Designing a minibinder against the tail assembly chaperone E/41/14-like protein of Camelimonas lactis

Target sequence: MNSVTLSKPVTVSGQTYTTLTLREPKARDLLAGDHVTGETRKSYALMASLCDVELAVIEELALPDLQAVSEAFAAAMGNGQPPAGAGASQ

Starting binder, 80 residues: SETAREKRRRLRRRAYRIVRRVLRELGYSPSEIAEKLALPFVQMLIKLWVHILAGGEDGESDEEIEAIFEEALRARFARR

A model of the two together, with the target as the first chain:
């Protein structure tokens, strides 16, 4: 699953997001947290990088939407295939 | 197939070795290293790195991608 439809749209910098799409990771995504302070915010930076959005977009998500993006991130990393089982531990 | 699964397992083991080595070089104790390995950010970096190398086509060499992983770890855990 590459896309998450947001239960509550987010507006940041004049743009409204109703869906977030996670692209295939690149090596530069490993560096997304380097300029970000805070353990939780560094994790959000990795998600934001894969969605090609500002960090603020992830920070403004409603909690169910954040959970969905986190699950999509984990599923995308597990095998590079469409997720079949969500894997709570993975 | 079993080869792809085995490659990801090898890469994951290698990622753990890299994390431990980098953190040891930065002066962290074994117990601190164990705690930092459990951090969500570190686990996410490991998953990203394994995925990129397991999908392993073009863009950058394995050496370059490993160096980027190490740099991300050092940037996160540099002391002072």
């Amino acid at each position: 699953m590459n896309s998450v439809t947001l239960s509550k749209p987010v507006t940041v910098s004049g743009q409204t997001y109703t869906t977030l799409t996670l692209r295939e990771p690149k090596a530069r995504d490993l560096l997304a947290g380097d300029h970000v302070t805070g353990e939780t915010r560094k994790s959000y930076a990795l998600m934001a990088s894969l969605c090609d959005v500002e960090l603020a977009v992830i920070e403004e998500l409603a909690l169910p939407d954040l959970q969905a993006v986190s699950e999509a991130f984990a599923a995308a990393m597990g095998n590079g295939q469409p997720p079949a089982g969500a894997g709570a531990s993975q | 197939s079993e080869t792809a699964r085995e490659k990801r397992r090898r890469l994951r083991r290698r990622a753990y070795r890299i994390v431990r080595r980098v953190l040891r070089e930065l002066g962290y104790s074994p117990s601190e290293i164990a705690e930092k390995l459990a951090l969500p950010f570190v686990q996410m970096l490991i998953k990203l790195w394994v995925h990129i190398l397991a999908g392993g086509e073009d863009g950058e060499s394995d050496e370059e991608i490993e160096a980027i992983f190490e740099e991300a770890l050092r940037a996160r855990f540099a002391r002072r």

The site was a mostly helical face of the target, where Pro25, Leu30, Leu31, Leu46, Phe73 and Met77 lay among the charged Glu24, Asp34, Glu39 and Lys42. The binder met it mainly with its third and fourth helices. Structures and outcomes alike came from computer prediction, not from experiment. Each round made mutations in the binder and was compared with the baseline, the best design up to that point.

Round 1 tried P40H + A72L, and computed binding went down sharply. No reliable complex emerged. Binder Pro40 had only grazed target Ser43, while Ala72 on helix 4 lay lightly against target Leu30, Leu31 and Asp34. Leucine may have been too large there, but the two effects could not be separated.

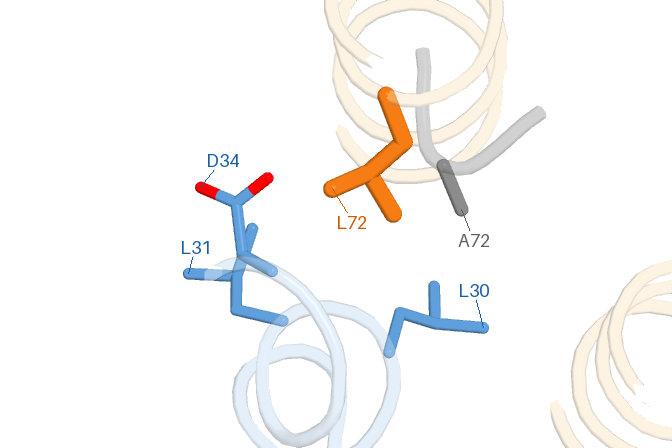
A72L beside target Leu30, Leu31 and Asp34, with the old side chain gray, the new one orange and target residues blue. Dashes in these pictures mark polar contacts in a single prediction; the description keeps to bonds found in a majority of the models.

In round 2, F41E + H51L + I52F + R76M was predicted to bind far worse, with no dependable placement on the target. The mutations put a charge where binder Phe41 had touched target Leu46, and added bulk where Ile52 had met target Pro25, Lys26 and Leu30. They also removed the partners for a hydrogen bond to target Glu24 and a salt bridge to target Glu39. Any of these could have contributed.

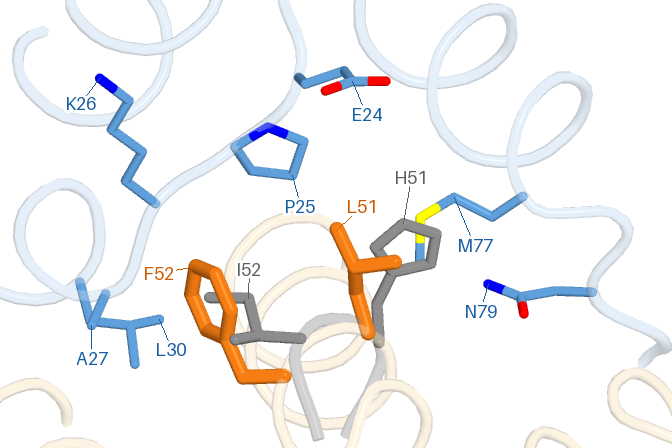
H51L and I52F near target Glu24, Pro25, Lys26, Leu30 and Met77.

Round 3, F41Y + L48W + A75Y + R76Y, brought a large predicted loss and an uncertain binding mode. Binder Leu48, on helix 3, had nestled among target Pro25, Leu30, Leu46, Leu50, Phe73 and Met77. Tryptophan may have overfilled that hollow, although the salt bridge from binder Arg76 was sacrificed too.

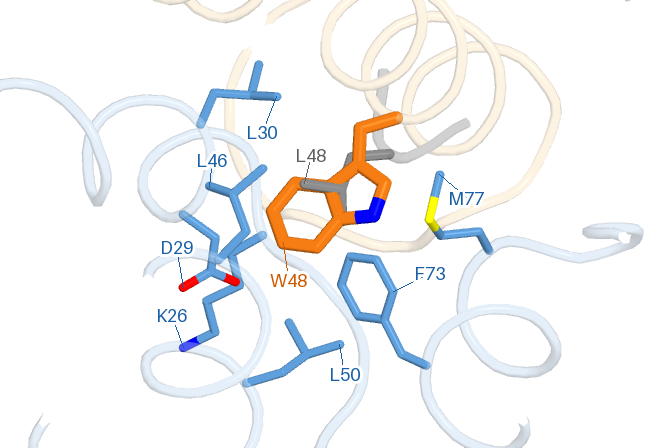
L48W among target Leu30, Leu46, Leu50, Phe73 and Met77.

F41I, alone in round 4, ranked lower. Isoleucine still touched target Lys42 and Leu46, but binder Leu48 lost target Leu46, Leu50 and Phe73, and new contacts formed around target Asp29 and Leu30. A branched side chain in place of the flat ring seems to have shifted how helix 3 sat.

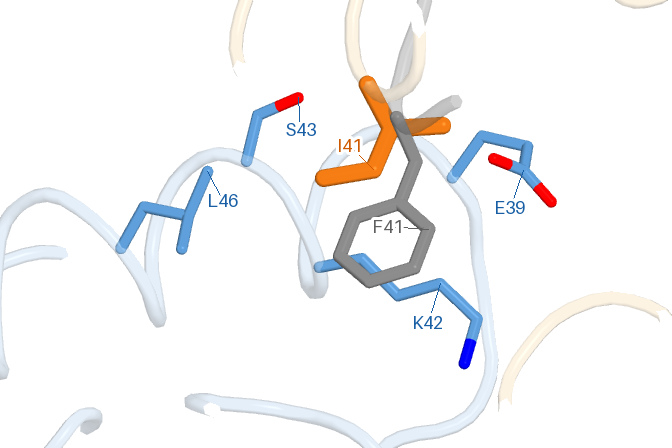
F41I beside target Glu39, Lys42, Ser43 and Leu46.

With K47L + W49F in round 5, computed binding went up, and this became the baseline. Binder Leu47 lay against target Met77 as the lysine had, plausibly suiting that nonpolar neighbor better without a charge. Binder Phe49 only brushed target Leu30, which the tryptophan had pressed against. Neither mutation could be credited alone.

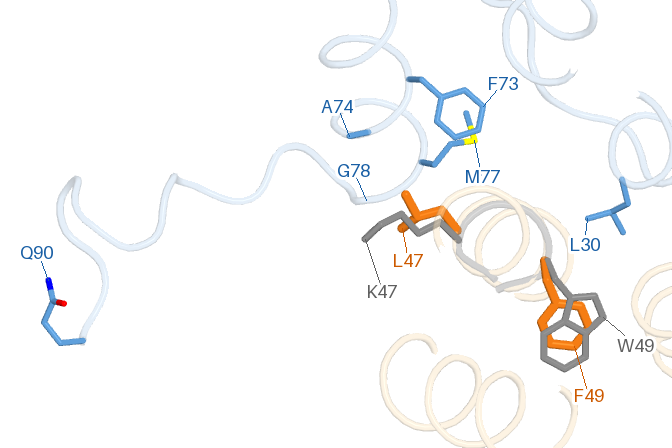
K47L and W49F with target Leu30, Phe73, Ala74 and Met77.

Round 6 made L45H, and the design ranked far lower, without a credible complex. Binder Leu45 had spanned target Leu30 and Leu46. A polar ring was probably a poor match for two leucines, which offer it no side-chain hydrogen bonds.

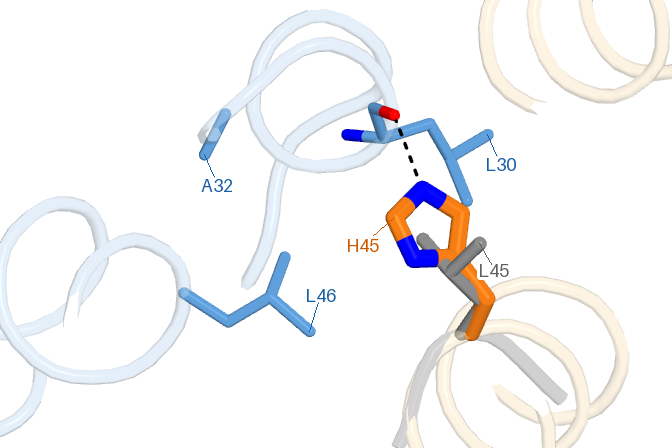
L45H near target Leu30, Ala32 and Leu46.

For F41E + M44V + L47K + H51S in round 7, the predicted loss was large. Binder Glu41 no longer reached target Leu46, Val44 gave up target Ser43, and Ser51 traded target Glu24 and Pro25 for a hydrogen bond to the backbone of target Met77. The salt bridge to target Glu39 also disappeared. Helix 3 apparently covered its site less well with these side chains.

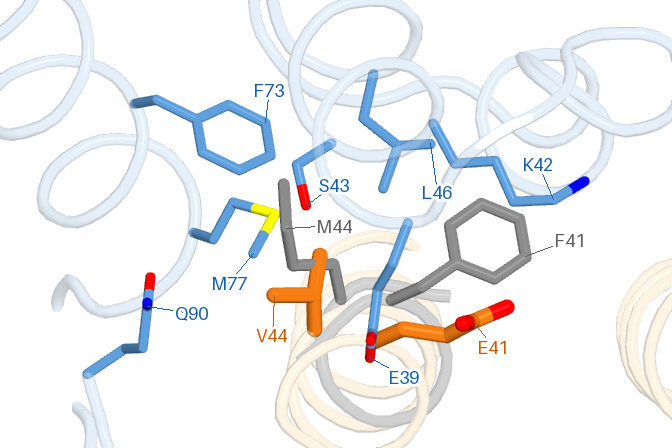
M44V and F41E near target Glu39, Lys42, Ser43, Leu46 and Phe73.

Round 8 changed helix 4 with I65M + I68L + E71M + A72S, and computed binding fell steeply. Binder Ser72 formed hydrogen bonds to target Asp34 and the backbone of target Leu30, and Met71 removed a like-charge pairing with that aspartate. However, binder Leu68 and Phe69 both lost touch with target Leu30, which may have outweighed the polar additions.

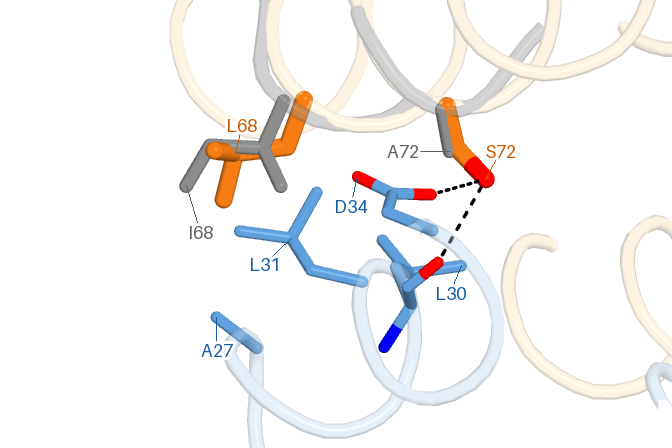
I68L and A72S against target Ala27, Leu30, Leu31 and Asp34.

Round 9, M44W + I65F + I68Y + R76T, was predicted to bind worse. Binder Trp44 reached more widely, including target Met47, Ser70, Met77, Pro82 and Pro83, but left target Ser43 and Leu46. Binder Thr76 could not keep the salt bridge to target Glu39, and Phe69 again lost target Leu30. The broader contact did not appear to compensate.

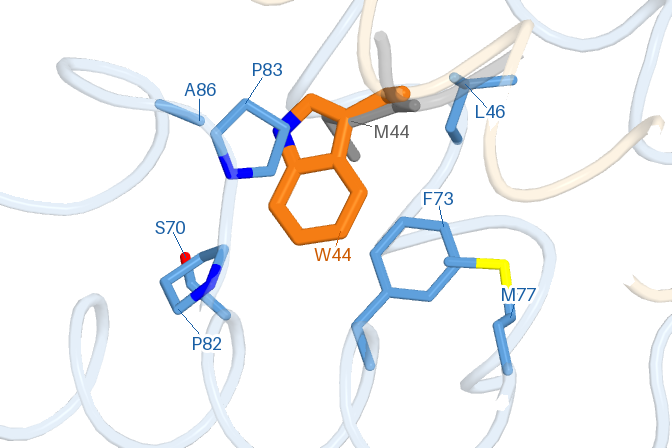
M44W near target Leu46, Ser70, Phe73, Met77, Pro82 and Pro83.

L47H + I68K + A75R + R76L ranked lower in round 10. Binder His47 and Lys68 kept their predecessors' contacts. Binder Arg75 gained a salt bridge to target Asp34, while Leu76 gave up the one to target Glu39. The two bridges may not have been equivalent, or histidine may have suited target Met77 less well than leucine.

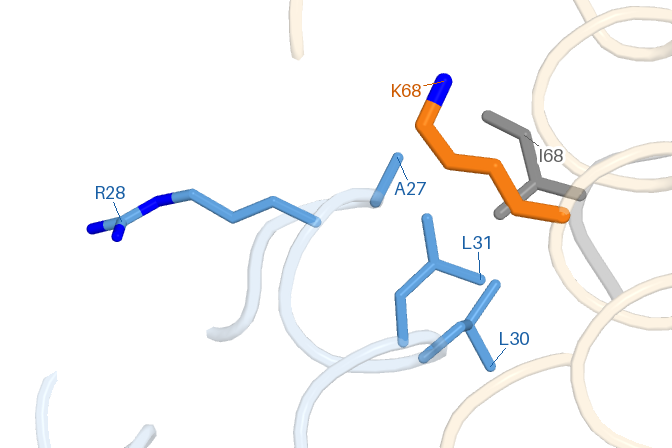
I68K beside target Ala27, Arg28, Leu30 and Leu31.

In round 11, L39F + I52T was predicted to bind much worse and could not be placed with confidence. Binder Leu39, in a loop, had rested on target Glu39, and Ile52 had covered target Pro25, Lys26 and Leu30. The smaller, more polar threonine may have weakened that cover, though it was not tested alone.

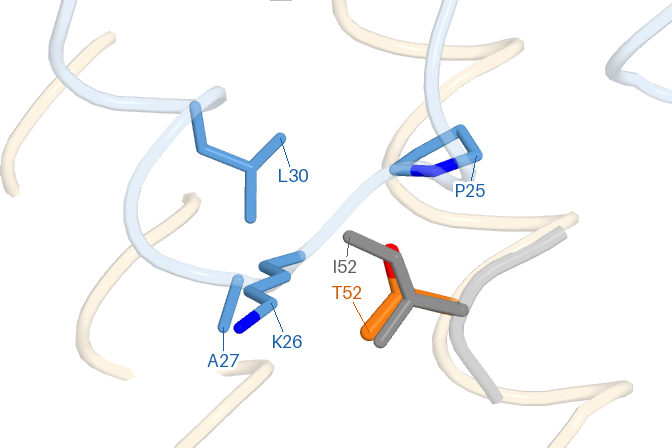
I52T near target Pro25, Lys26, Ala27 and Leu30.

P40K, in round 12, left computed binding about level, and the baseline stayed. Binder Lys40 made a hydrogen bond to target Ser70, where proline had only skimmed target Ser43. A bond from a flexible side chain at the interface edge probably adds little, since water competes for it.

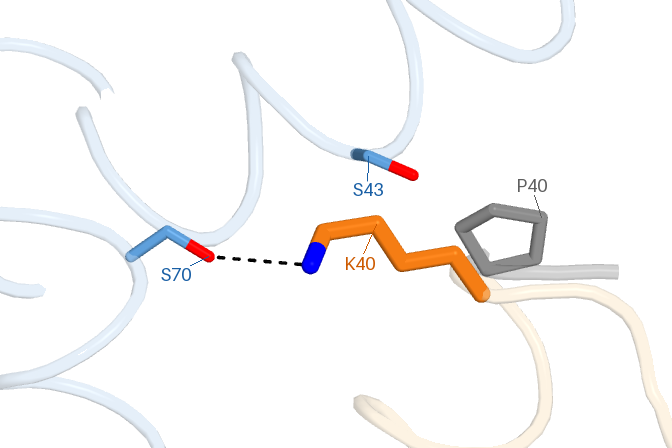
P40K with target Ser43 and Ser70.

Round 13 tested F69I and produced a large predicted loss, with no trustworthy complex. Binder Phe69 had leaned on target Leu30. Isoleucine is also hydrophobic, so the ring's size or shape probably mattered, either for reaching the target or for supporting the binder's own helices.

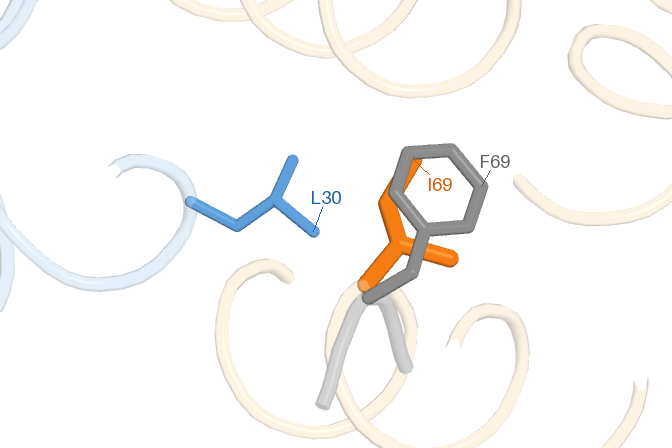
F69I next to target Leu30.

Round 14 made I68K by itself, and it was predicted to bind better, becoming the baseline. Binder Lys68 kept target Ala27, Leu30 and Leu31 and added target Arg28, while binder Phe41 gained a backbone hydrogen bond to target Glu39. Lysine's carbon chain can pack while its tip stays in water, but the contacts did not fully explain the gain. The loss in round 10 therefore probably involved the accompanying mutations.

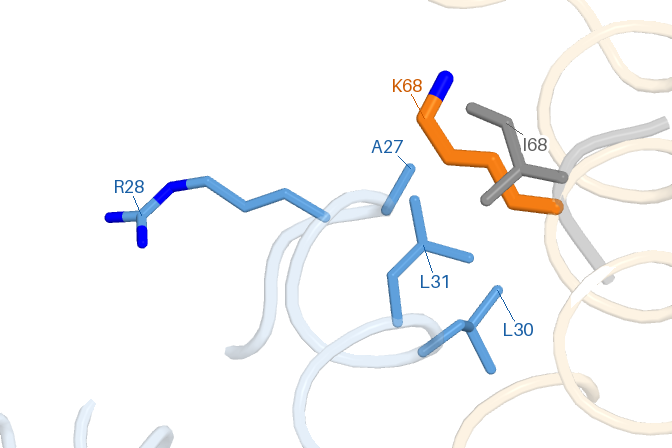
I68K on its own, with target Ala27, Arg28, Leu30 and Leu31.

After L48N + E71L in round 15, computed binding dropped heavily and no convincing complex remained. Binder Glu71 had touched target Leu31, close to the like charge of target Asp34. The likelier cause was binder Asn48, a polar amide replacing a leucine enclosed by target Pro25, Leu30, Leu46, Phe73 and Met77.

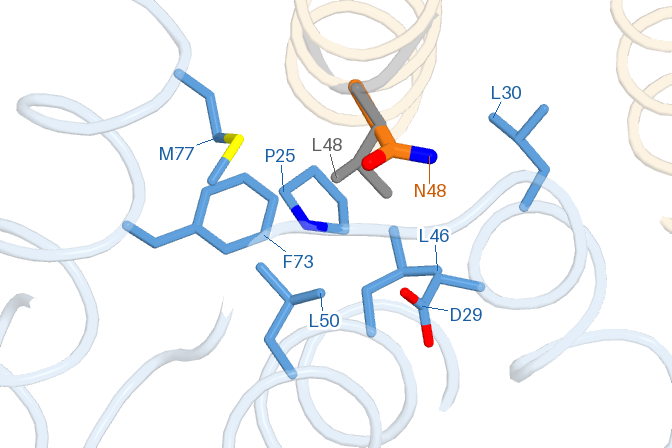
L48N, with the variant overlaid on the earlier design's pose, among target Pro25, Leu30, Leu46, Phe73 and Met77.

Round 16, R5Q + R8L + E57D + E71D, ranked about the same and was not kept. Binder position 5 had no lasting target contact with either residue. Binder Leu8 lost a hydrogen bond to the backbone of target Met77, Asp57 retained one to the backbone of target Ala27, and Asp71 drew back from target Leu31. Binder Lys68 also left target Arg28. The lost contacts appeared dispensable.

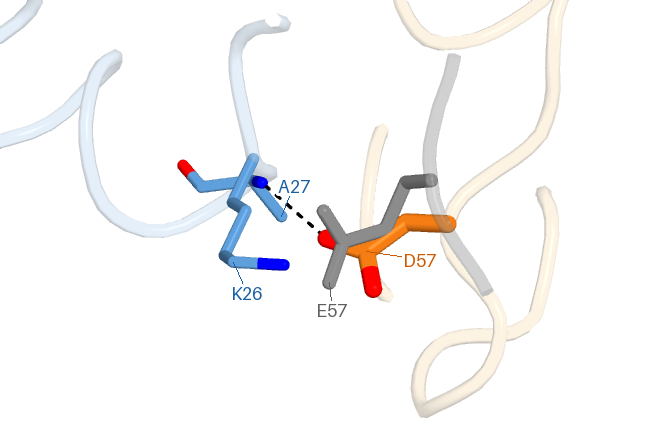
E57D, with the old binder overlaid on the new pose, near target Lys26 and Ala27.

R8H + L39Y + F41Y + E57Q gave a predicted gain in round 17 and became the baseline. Binder His8 rested on target Asn79 instead of bonding to the backbone of target Met77, and Gln57 moved its hydrogen bond from the backbone of target Ala27 to that of Pro25. Binder Tyr39 still met target Glu39. Binder Tyr41 kept target Lys42 and Leu46, its backbone bond switching from target Glu39 to Ser43. Tyrosine's ring and hydroxyl may suit this partly charged edge, but no mutation was isolated.

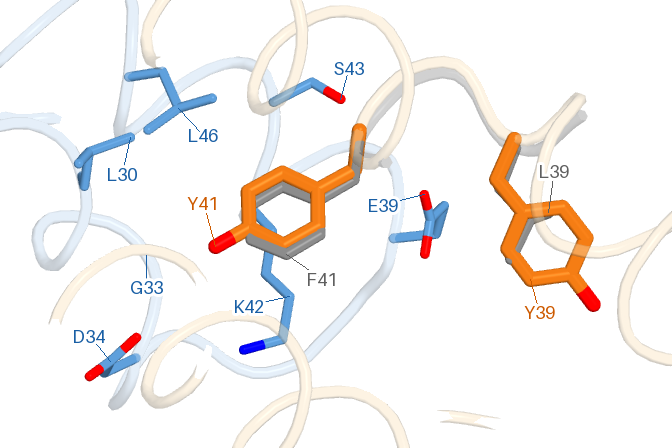
F41Y and L39Y near target Asp34, Glu39, Lys42, Ser43 and Leu46.

Round 18 introduced R9F + P40S + E60R + E71P and ranked far lower. Little changed at binder positions 9 and 40, and Arg60 settled against target Ala27. Binder Pro71 lost target Leu31, Phe69 lost target Leu30, and Ile52 lost target Ala27. Proline interrupts helical hydrogen bonding, so a distorted helix 4 was a plausible cause.

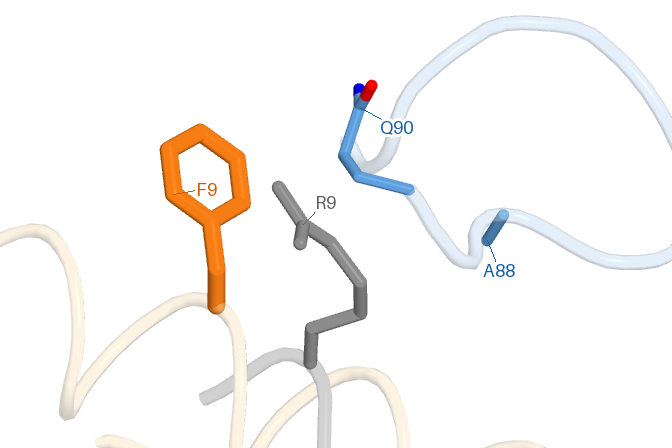
R9F with target Ala88 and Gln90.

With H51N + I65V in round 19, computed binding went down. Binder position 65 stayed in faint contact with target Ala27 and Leu30. Binder Asn51 bonded to the backbone of target Ala76 and Met77 but lost histidine's hydrogen bond to target Glu24, and binder Leu48 slipped off target Pro25. The contacts pointed more to position 51 than to 65.

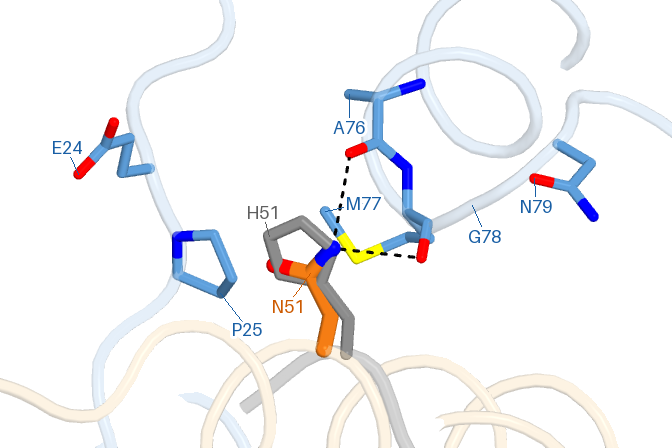
H51N among target Glu24, Pro25, Ala76 and Met77.

The best design was the round 17 baseline, carrying R8H + L39Y + F41Y + K47L + W49F + E57Q + I68K. It ranked far above the start, and its interface was predicted with confidence.

Final sequence: SETAREKHRRLRRRAYRIVRRVLRELGYSPSEIAEKLAYPYVQMLILLFVHILAGGQDGESDEEIEAKFEEALRARFARR

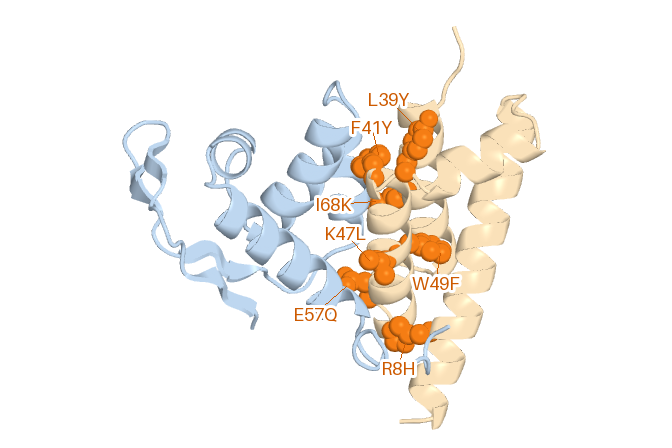
The whole final complex, with the target pale blue, the binder pale orange and side chains that differ from the start as orange spheres.

The predictions favored a hydrophobic center over target Pro25, Leu30, Leu46, Phe73 and Met77, supplied by binder Met44, Leu45, Leu47, Leu48, Ile52 and Phe69. Single mutations supported leucine over histidine at binder position 45, phenylalanine over isoleucine at 41 and 69, and lysine over isoleucine at 68, beside target Ala27, Leu30 and Leu31. Tyrosine also served at 41, against target Lys42 and Leu46.

Around that center, they favored keeping binder His51 for target Glu24, Arg76 for target Glu39, and a small Ala72. Every variant replacing one of these ranked lower, though always with other mutations present. Binder positions 5, 8, 40 and 57 appeared more tolerant. The predictions argued against polar residues in the center, tryptophan at 44 or 48, proline within helix 4, and trading coverage of target Leu30 for new hydrogen bonds, with the caution that most of this evidence came from combined mutations.